Designing a minibinder against a phytanoyl-CoA dioxygenase

The target is phytanoyl-CoA dioxygenase from Bacteroidota, possibly a single domain of it: MNYKKHKTALQKNGYSIVPGIYSDMEIGQILSYIENAGTDGNSFLKAKGLFAIRQLMNVIPKLREIIFNQQLTELLSFLFGTKFFLTKAIYFDKPIASNWFVAYHQDLSISVDRKSDLENYVNWTFKRGQYGVQPPVHILQNTITARIHLDDTGEMNGALKVIPKSHLKGIYRPEEIDWSREIAQLCEVEKGGVMLMKPLTFHASGKTGNKMPRRVLHLEFCNQELAEPLKWVERVGVLS

The starting binder: DDEFKEFLKEFQDVLEFLEEILAEMLRKVSPENPEGKEILKKMIKVVIKILYEINKEYFPDYDENF

Here is the predicted structure of the unmutated complex.
Amino acid sequence: MNYKKHKTALQKNGYSIVPGIYSDMEIGQILSYIENAGTDGNSFLKAKGLFAIRQLMNVIPKLREIIFNQQLTELLSFLFGTKFFLTKAIYFDKPIASNWFVAYHQDLSISVDRKSDLENYVNWTFKRGQYGVQPPVHILQNTITARIHLDDTGEMNGALKVIPKSHLKGIYRPEEIDWSREIAQLCEVEKGGVMLMKPLTFHASGKTGNKMPRRVLHLEFCNQELAEPLKWVERVGVLS
Amino acid sequence: DDEFKEFLKEFQDVLEFLEEILAEMLRKVSPENPEGKEILKKMIKVVIKILYEINKEYFPDYDENF
């Protein structure tokens, strides 16, 4: 694998598509653990047209060994070096033929263990027992998202569209996107592939136009500590 | 309200399509028509803002990470 190519693309464009990180066997094991998990508790979302498991590595700890395989671990070590950790893990299953989409946005929120009145921690949320907050921008700039595709994902089943290089302009409103100069890129990912993305990269997903499933693991990794007394609620070591 | 949310989903479909058309028109507008370019820029800003605010206000269970 050419790790340098993917690191450069991630830095320059805000995303990179890395095929062949997971085997069919590893994906089957991941899905089996998810299917055998209970559905009770605040970490599970059962909404119209969406099923999700938040805090995935806390709810199903055995997934850590399968998800943090050699290929992902080597890729992340090349991107971060030796001092990094998981900060968020979400499984979601967007049903076939969903009439739902996501407008262009940046990923501005992190999951923390408590609410605290701190400078530069803004836009607090509390949903299903989980605090979210917009942290100082350097936390987001030092975060990498890895989206693990458990199914082939294309235009007809809601593949992400991104605005390349948009992560380089800091935080800004979606209506400030200059569409006279920007062209969105469709990010198709084959089953077992990983889409790397910077949180500040603008992205959207459209409605599905076919009956194909779209199951994704959304993982975030960071190397930054939070202001006291805040702690990353989902912090998990990747390297042993 | 479930009926209103279903209406909003249909409205989002129209706006998403309009956003794509306006972006294409903006990229193709003649350099000799700066007034048309500015009108298209204003229109697409409004569409983008409406799409964002609908997601935020009426679909709060939706996480920005999806």
């Amino acid at each position: 694998m050419n790790y340098k190519k993917h690191k450069t693309a991630l830095q320059k464009n805000g995303y990179s598509i890395v095929p062949g990180i997971y085997s069919d066997m590893e994906i089957g094991q991941i899905l089996s653990y998810i299917e055998n998990a209970g559905t009770d508790g605040n970490s599970f979302l059962k909404a119209k047209g969406l099923f999700a498991i938040r805090q995935l590595m806390n709810v199903i700890p055995k997934l850590r060994e399968i998800i943090f395989n050699q290929q992902l671990t080597e890729l992340l070590s090349f991107l971060f070096g030796t001092k990094f950790f998981l900060t968020k893990a979400i499984y979601f299953d967007k049903p076939i033929a969903s009439n739902w989409f996501v407008a262009y946005h940046q990923d501005l929120s992190i999951s923390v263990d408590r609410k605290s009145d701190l400078e530069n921690y803004v836009n607090w949320t509390f949903k299903r027992g989980q605090y979210g907050v917009q942290p100082p921008v350097h936390i987001l700039q030092n975060t990498i998202t890895a989206r693990i595709h458990l199914d082939d994902t294309g235009e007809m089943n809601g593949a992400l569209k991104v605005i390349p290089k948009s992560h380089l302009k800091g935080i800004y409103r979606p209506e400030e996107i200059d569409w006279s100069r920007e062209i969105a890129q469709l990010c198709e990912v084959e089953k077992g592939g990983v889409m790397l993305m910077k949180p500040l990269t603008f992205h959207a997903s459209g409605k599905t136009g076919n009956k194909m499933p779209r199951r994704v693991l959304h993982l975030e990794f960071c190397n930054q500590e939070l202001a006291e007394p805040l702690k990353w609620v989902e912090r998990v070591g990747v390297l042993s | 309200d479930d009926e209103f949310k279903e209406f909003l989903k249909e409205f989002q479909d129209v706006l998403e399509f309009l956003e794509e058309i306006l972006a294409e028109m903006l990229r193709k507008v003649s350099p000799e028509n700066p007034e048309g370019k500015e009108i298209l820029k204003k229109m697409i800003k409004v569409v983008i803002k409406i799409l964002y605010e609908i997601n935020k206000e009426y679909f709060p269970d939706y996480d920005e990470n999806f």

Nothing here is measured in a lab: every structure and every outcome is a computer prediction.

Does D2E make the starting design a better predicted binder? Yes, it does. Near the start of the binder's first helix, neither Asp2 nor the longer, equally acidic Glu2 holds a steady contact with the target, so the contacts don't explain the gain. This variant becomes the parent, the best design so far, on which the next step builds.

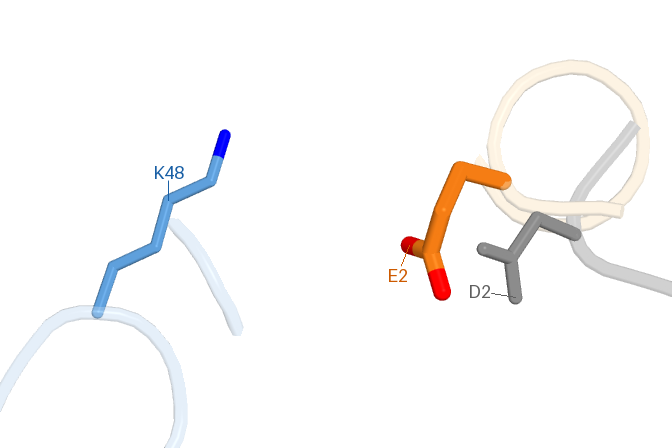
D2E near the target's Lys48, with the old side chain gray, the new one orange and target residues blue. The close-ups each come from a single predicted structure, whose polar contacts are dashed; some don't hold up in repeat predictions, and the text doesn't count them.

Would the binder be expected to bind better or worse after I48T? Better. In the second helix, Ile48 packs against the target's Pro174 and Glu175. Threonine keeps both contacts and adds a hydrogen bond to the target's Trp179, which suggests that a small polar group suits this spot.

Elsewhere, the binder's Glu19, Lys49 and Glu53 gain contacts with the target's Trp179, Glu175 and Arg173, respectively, while the start of the first helix loses its hold on the target's Ala97 and Trp100. I48T joins the parent.

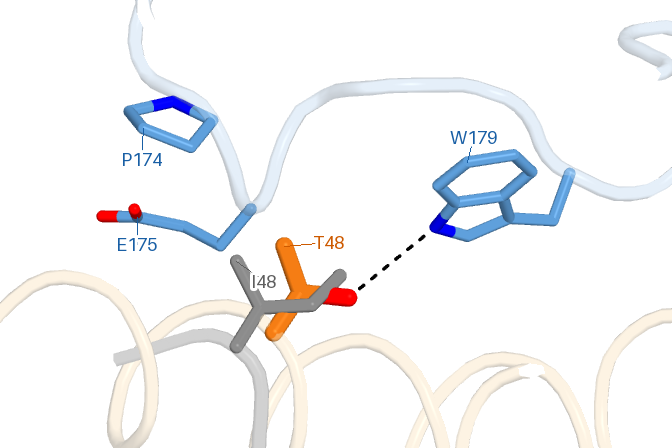
I48T with the target's Pro174, Glu175 and Trp179.

Is the E53F variant predicted to be a stronger or weaker binder than the parent? Weaker. Glu53, in the second helix, forms a salt bridge with the target's Arg173, whereas the uncharged phenylalanine finds no lasting partner. The binder's Glu19 and Thr48 also lose their contacts with the target's Trp179, so the cost may reach beyond one charge pair. The parent keeps Glu53.

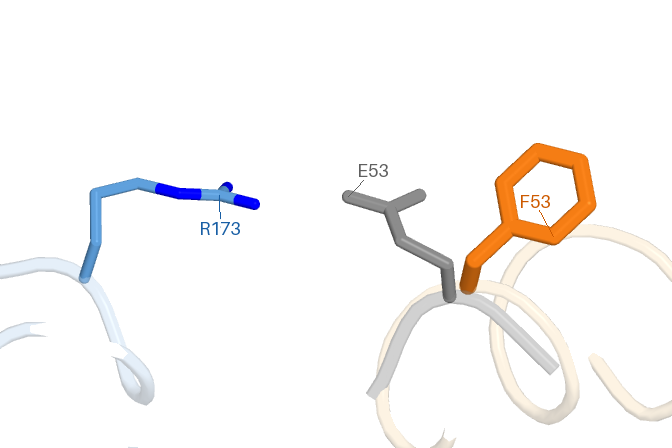
E53F beside the target's Arg173.

In the computational model, does N65S tighten or loosen the complex? Neither; it holds about as well. Asn65, in the binder's tail loop, hydrogen-bonds to the target's Arg54, while the shorter serine only grazes the target's Phe92. That bond appears dispensable, but the change offers no advantage and is left behind.

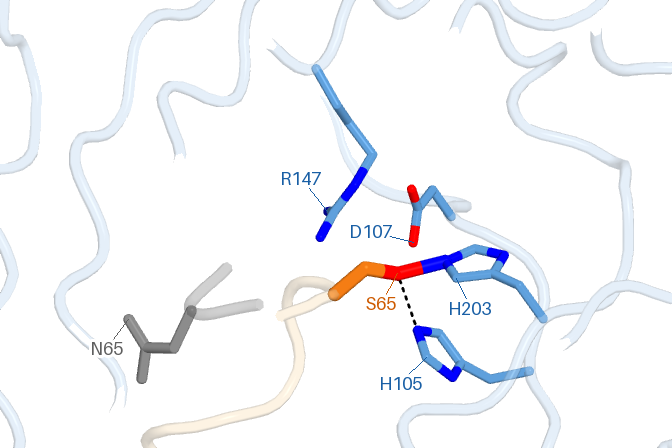
N65S, with the old binder laid onto the new pose, among the target's His105, Asp107, Arg147 and His203.

Does E19I improve predicted binding? No, it makes it far worse. From the first helix, Glu19 lies against the target's Trp179; isoleucine makes no steady contact. The hydrogen bonds from the binder's Gln12 to the target's Phe101 backbone and from its Thr48 to the target's Trp179 also disappear. Perhaps a branched side chain cannot lie along the ring as flexible glutamate does. Glu19 stays.

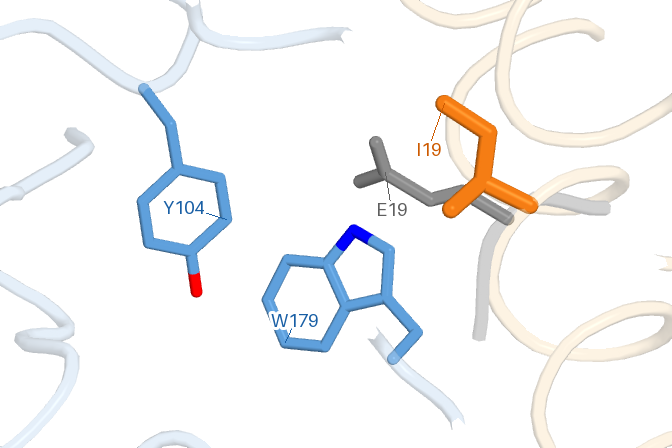
E19I with the target's Tyr104 and Trp179.

Should the binder bind better or worse after E16R? Neither, the prediction is similar. Glu16, in the first helix, rests on the target's Phe101 and pairs with its Lys161. Arginine keeps the ring contact but puts positive charge near that lysine, while the binder's Tyr52 gains contact with the target's His105. Packing may matter more than charge at position 16. The parent is unchanged.

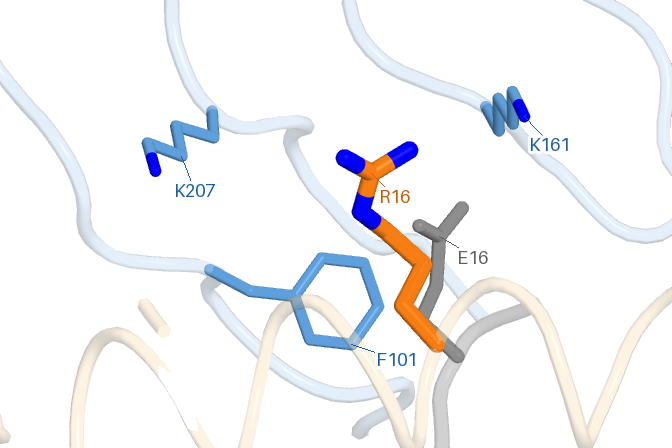
E16R with the target's Phe101, Lys161 and Lys207.

Is the F66L variant a stronger or weaker binder in the model? Neither, it is about on par with the parent. The binder's terminal Phe66 touches the target's Phe92, Val102, His105 and Leu160. Leucine retains Phe92 and Val102 and adds a backbone hydrogen bond to the target's His203. A smaller hydrophobic side chain seems sufficient, though the change is not adopted.

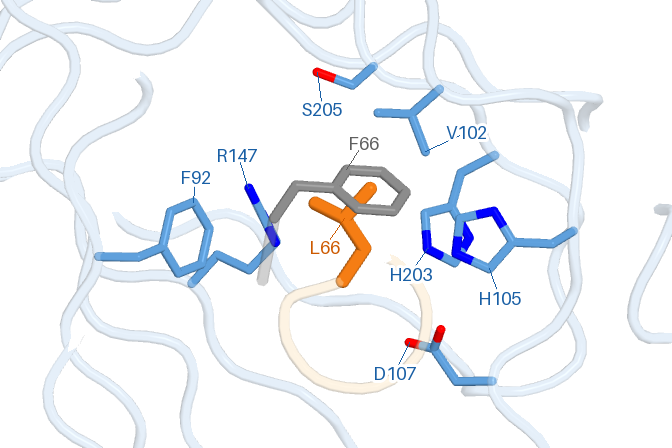
F66L among target residues including Phe92, Val102, His105 and His203.

Does P60S tighten or loosen the modelled complex? It tightens it. Late in the second helix, proline and serine both make a backbone hydrogen bond to the target's Lys127, so the differences lie elsewhere. The binder's Asp63 now bonds to that lysine too, and its Tyr52 and Tyr62 gain packing on the target's His105 and Phe51, although its Phe66 leaves the target's Phe92.

Removing proline's rigid ring may let the helix end and tail settle more favorably. P60S is carried forward alongside D2E/I48T.

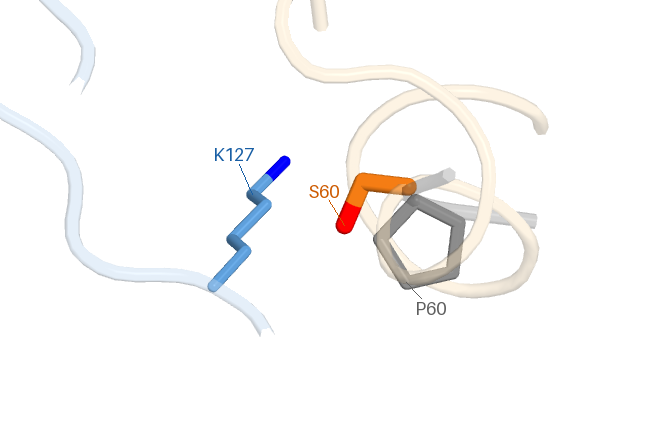
P60S beside the target's Lys127.

Does T48F make for a better predicted binder? No, a far worse one. The parent's Thr48 sits against the target's Pro174 and Glu175 and hydrogen-bonds to its Trp179. With phenylalanine, the binder can no longer be placed reliably. Isoleucine also fits here without a hydroxyl, so the ring's bulk is a likelier culprit than the lost bond alone. Thr48 remains.

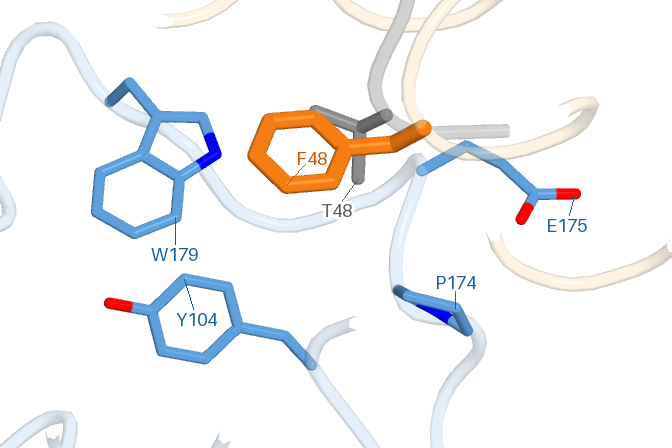
T48F with the target's Tyr104, Pro174, Glu175 and Trp179.

Would we expect better or worse binding after A23F? Much worse. Ala23, in the first helix, contacts the target's Trp179, and so does phenylalanine. But the binder's Gln12 loses its hold on the target's Phe101, and its Arg27 loses a hydrogen bond to that tryptophan's backbone. The larger side chain plausibly props the helix away from the surface. The change is discarded.

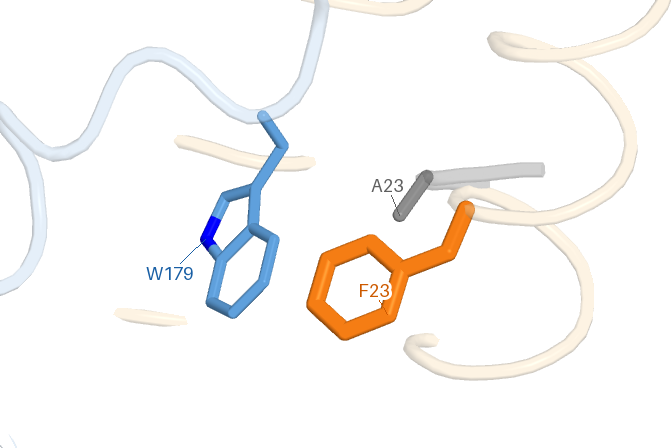
A23F beside the target's Trp179.

Is the N55L variant predicted to bind more strongly or more weakly than the parent? Far more weakly. From the second helix, Asn55 hydrogen-bonds to the backbone of the target's Phe101 and Ala103 and packs against its Val102. Leucine is similar in size, but its side chain cannot form those bonds, and no trustworthy bound arrangement emerges. The amide looks like an anchor, and the parent keeps it.

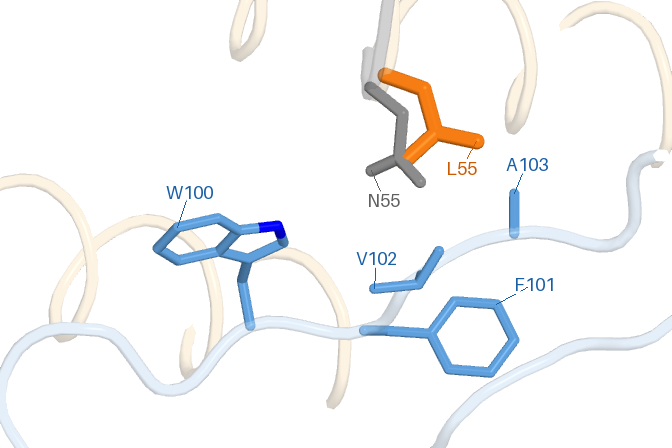
N55L, with the variant laid onto the earlier design's pose, beside the target's Trp100, Phe101, Val102 and Ala103.

In the model, does Y62F tighten or loosen the complex? It loosens it. At the end of the second helix, Tyr62 packs against the target's Phe51 and Trp100, and its backbone bonds to the target's Arg54. Phenylalanine keeps only Trp100 of these and picks up the target's Leu45.

Despite some new contacts elsewhere, the binder's Ser60 and Asp63 both release the target's Lys127, and its Tyr52 leaves the target's His105. Tyrosine's hydroxyl has no identified bonding partner, but may help position this region. Tyr62 is retained.

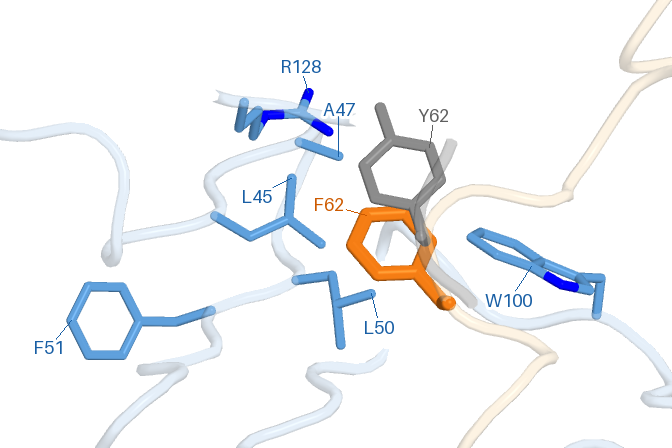
Y62F among target residues including Leu45, Phe51 and Trp100.

Does A23G make this a better binder in the prediction? No, it's about the same. Without alanine's methyl group, this first-helix position only brushes the target's Trp179. Taken with the phenylalanine result, that suggests staying small matters more here than the contact itself. The parent keeps alanine.

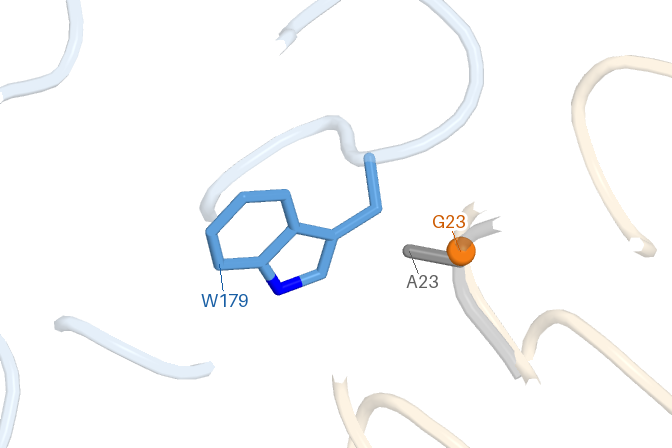
A23G beside the target's Trp179.

Would predicted binding be better or worse after D63N? Neither, it should be similar. In the binder's tail, both Asp63 and Asn63 bond to the target's Lys127 through their backbone, which may explain why losing the charge matters little. Other contacts are traded, with the binder's Tyr62 shifting from the target's Phe51 to Leu50. The change is not kept.

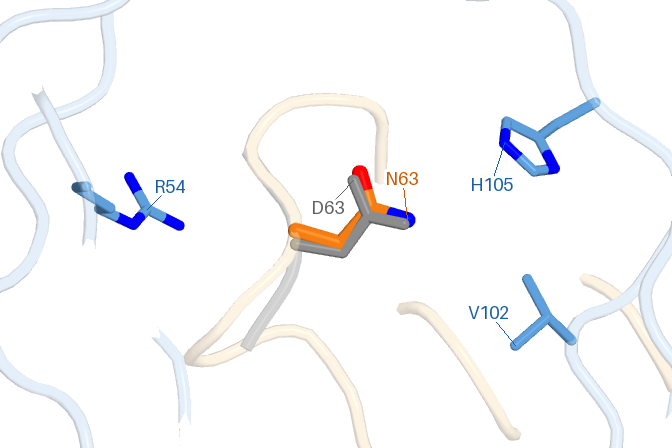
D63N with the target's Arg54, Val102 and His105.

Is the E20H variant expected to be stronger or weaker than the parent? Neither, about level. Glu20, in the first helix, forms a salt bridge with the target's Lys161, while histidine has no consistent contact. As at the binder's position 16, this charge pair seems expendable on its own. The parent stands.

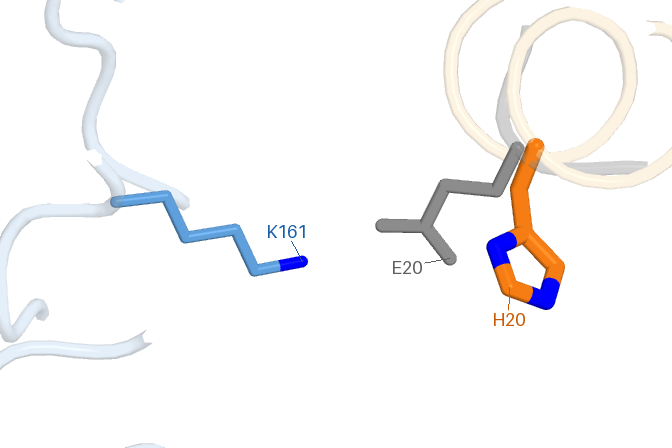
E20H beside the target's Lys161.

The best design overall is D2E/I48T/P60S, with a confidently modelled interface and far better predicted binding than the start: DEEFKEFLKEFQDVLEFLEEILAEMLRKVSPENPEGKEILKKMIKVVTKILYEINKEYFSDYDENF

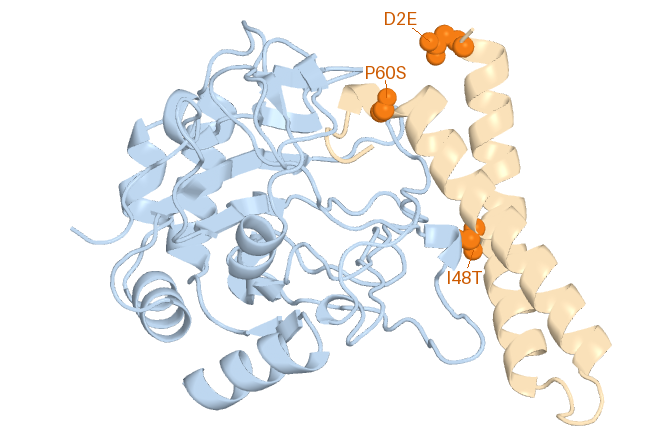
The final complex, with the target pale blue, the binder pale orange and the side chains that differ from the start as orange spheres.

So what does this target want from a binder? Around the target's Trp179, the predictions favor a close fit: a small hydrogen-bonding threonine at binder position 48, glutamate over isoleucine at 19, and alanine or glycine at 23. Along the backbone of the target's Phe101 and Ala103, they favor the amide of the binder's Asn55. The target's Arg173 appears to want an acidic partner at binder position 53, whereas either salt bridge to its Lys161 can be spared singly.

Toward the binder's tail, the predictions favor serine over proline at 60 and tyrosine over phenylalanine at 62, while positions 63, 65 and 66 tolerate the conservative changes tried. Glutamate is preferred at binder position 2, for no evident reason. Above all, the predictions argue against bulky rings at binder positions 23 and 48, and against putting hydrophobic side chains in place of the polar ones at 19, 53 and 55.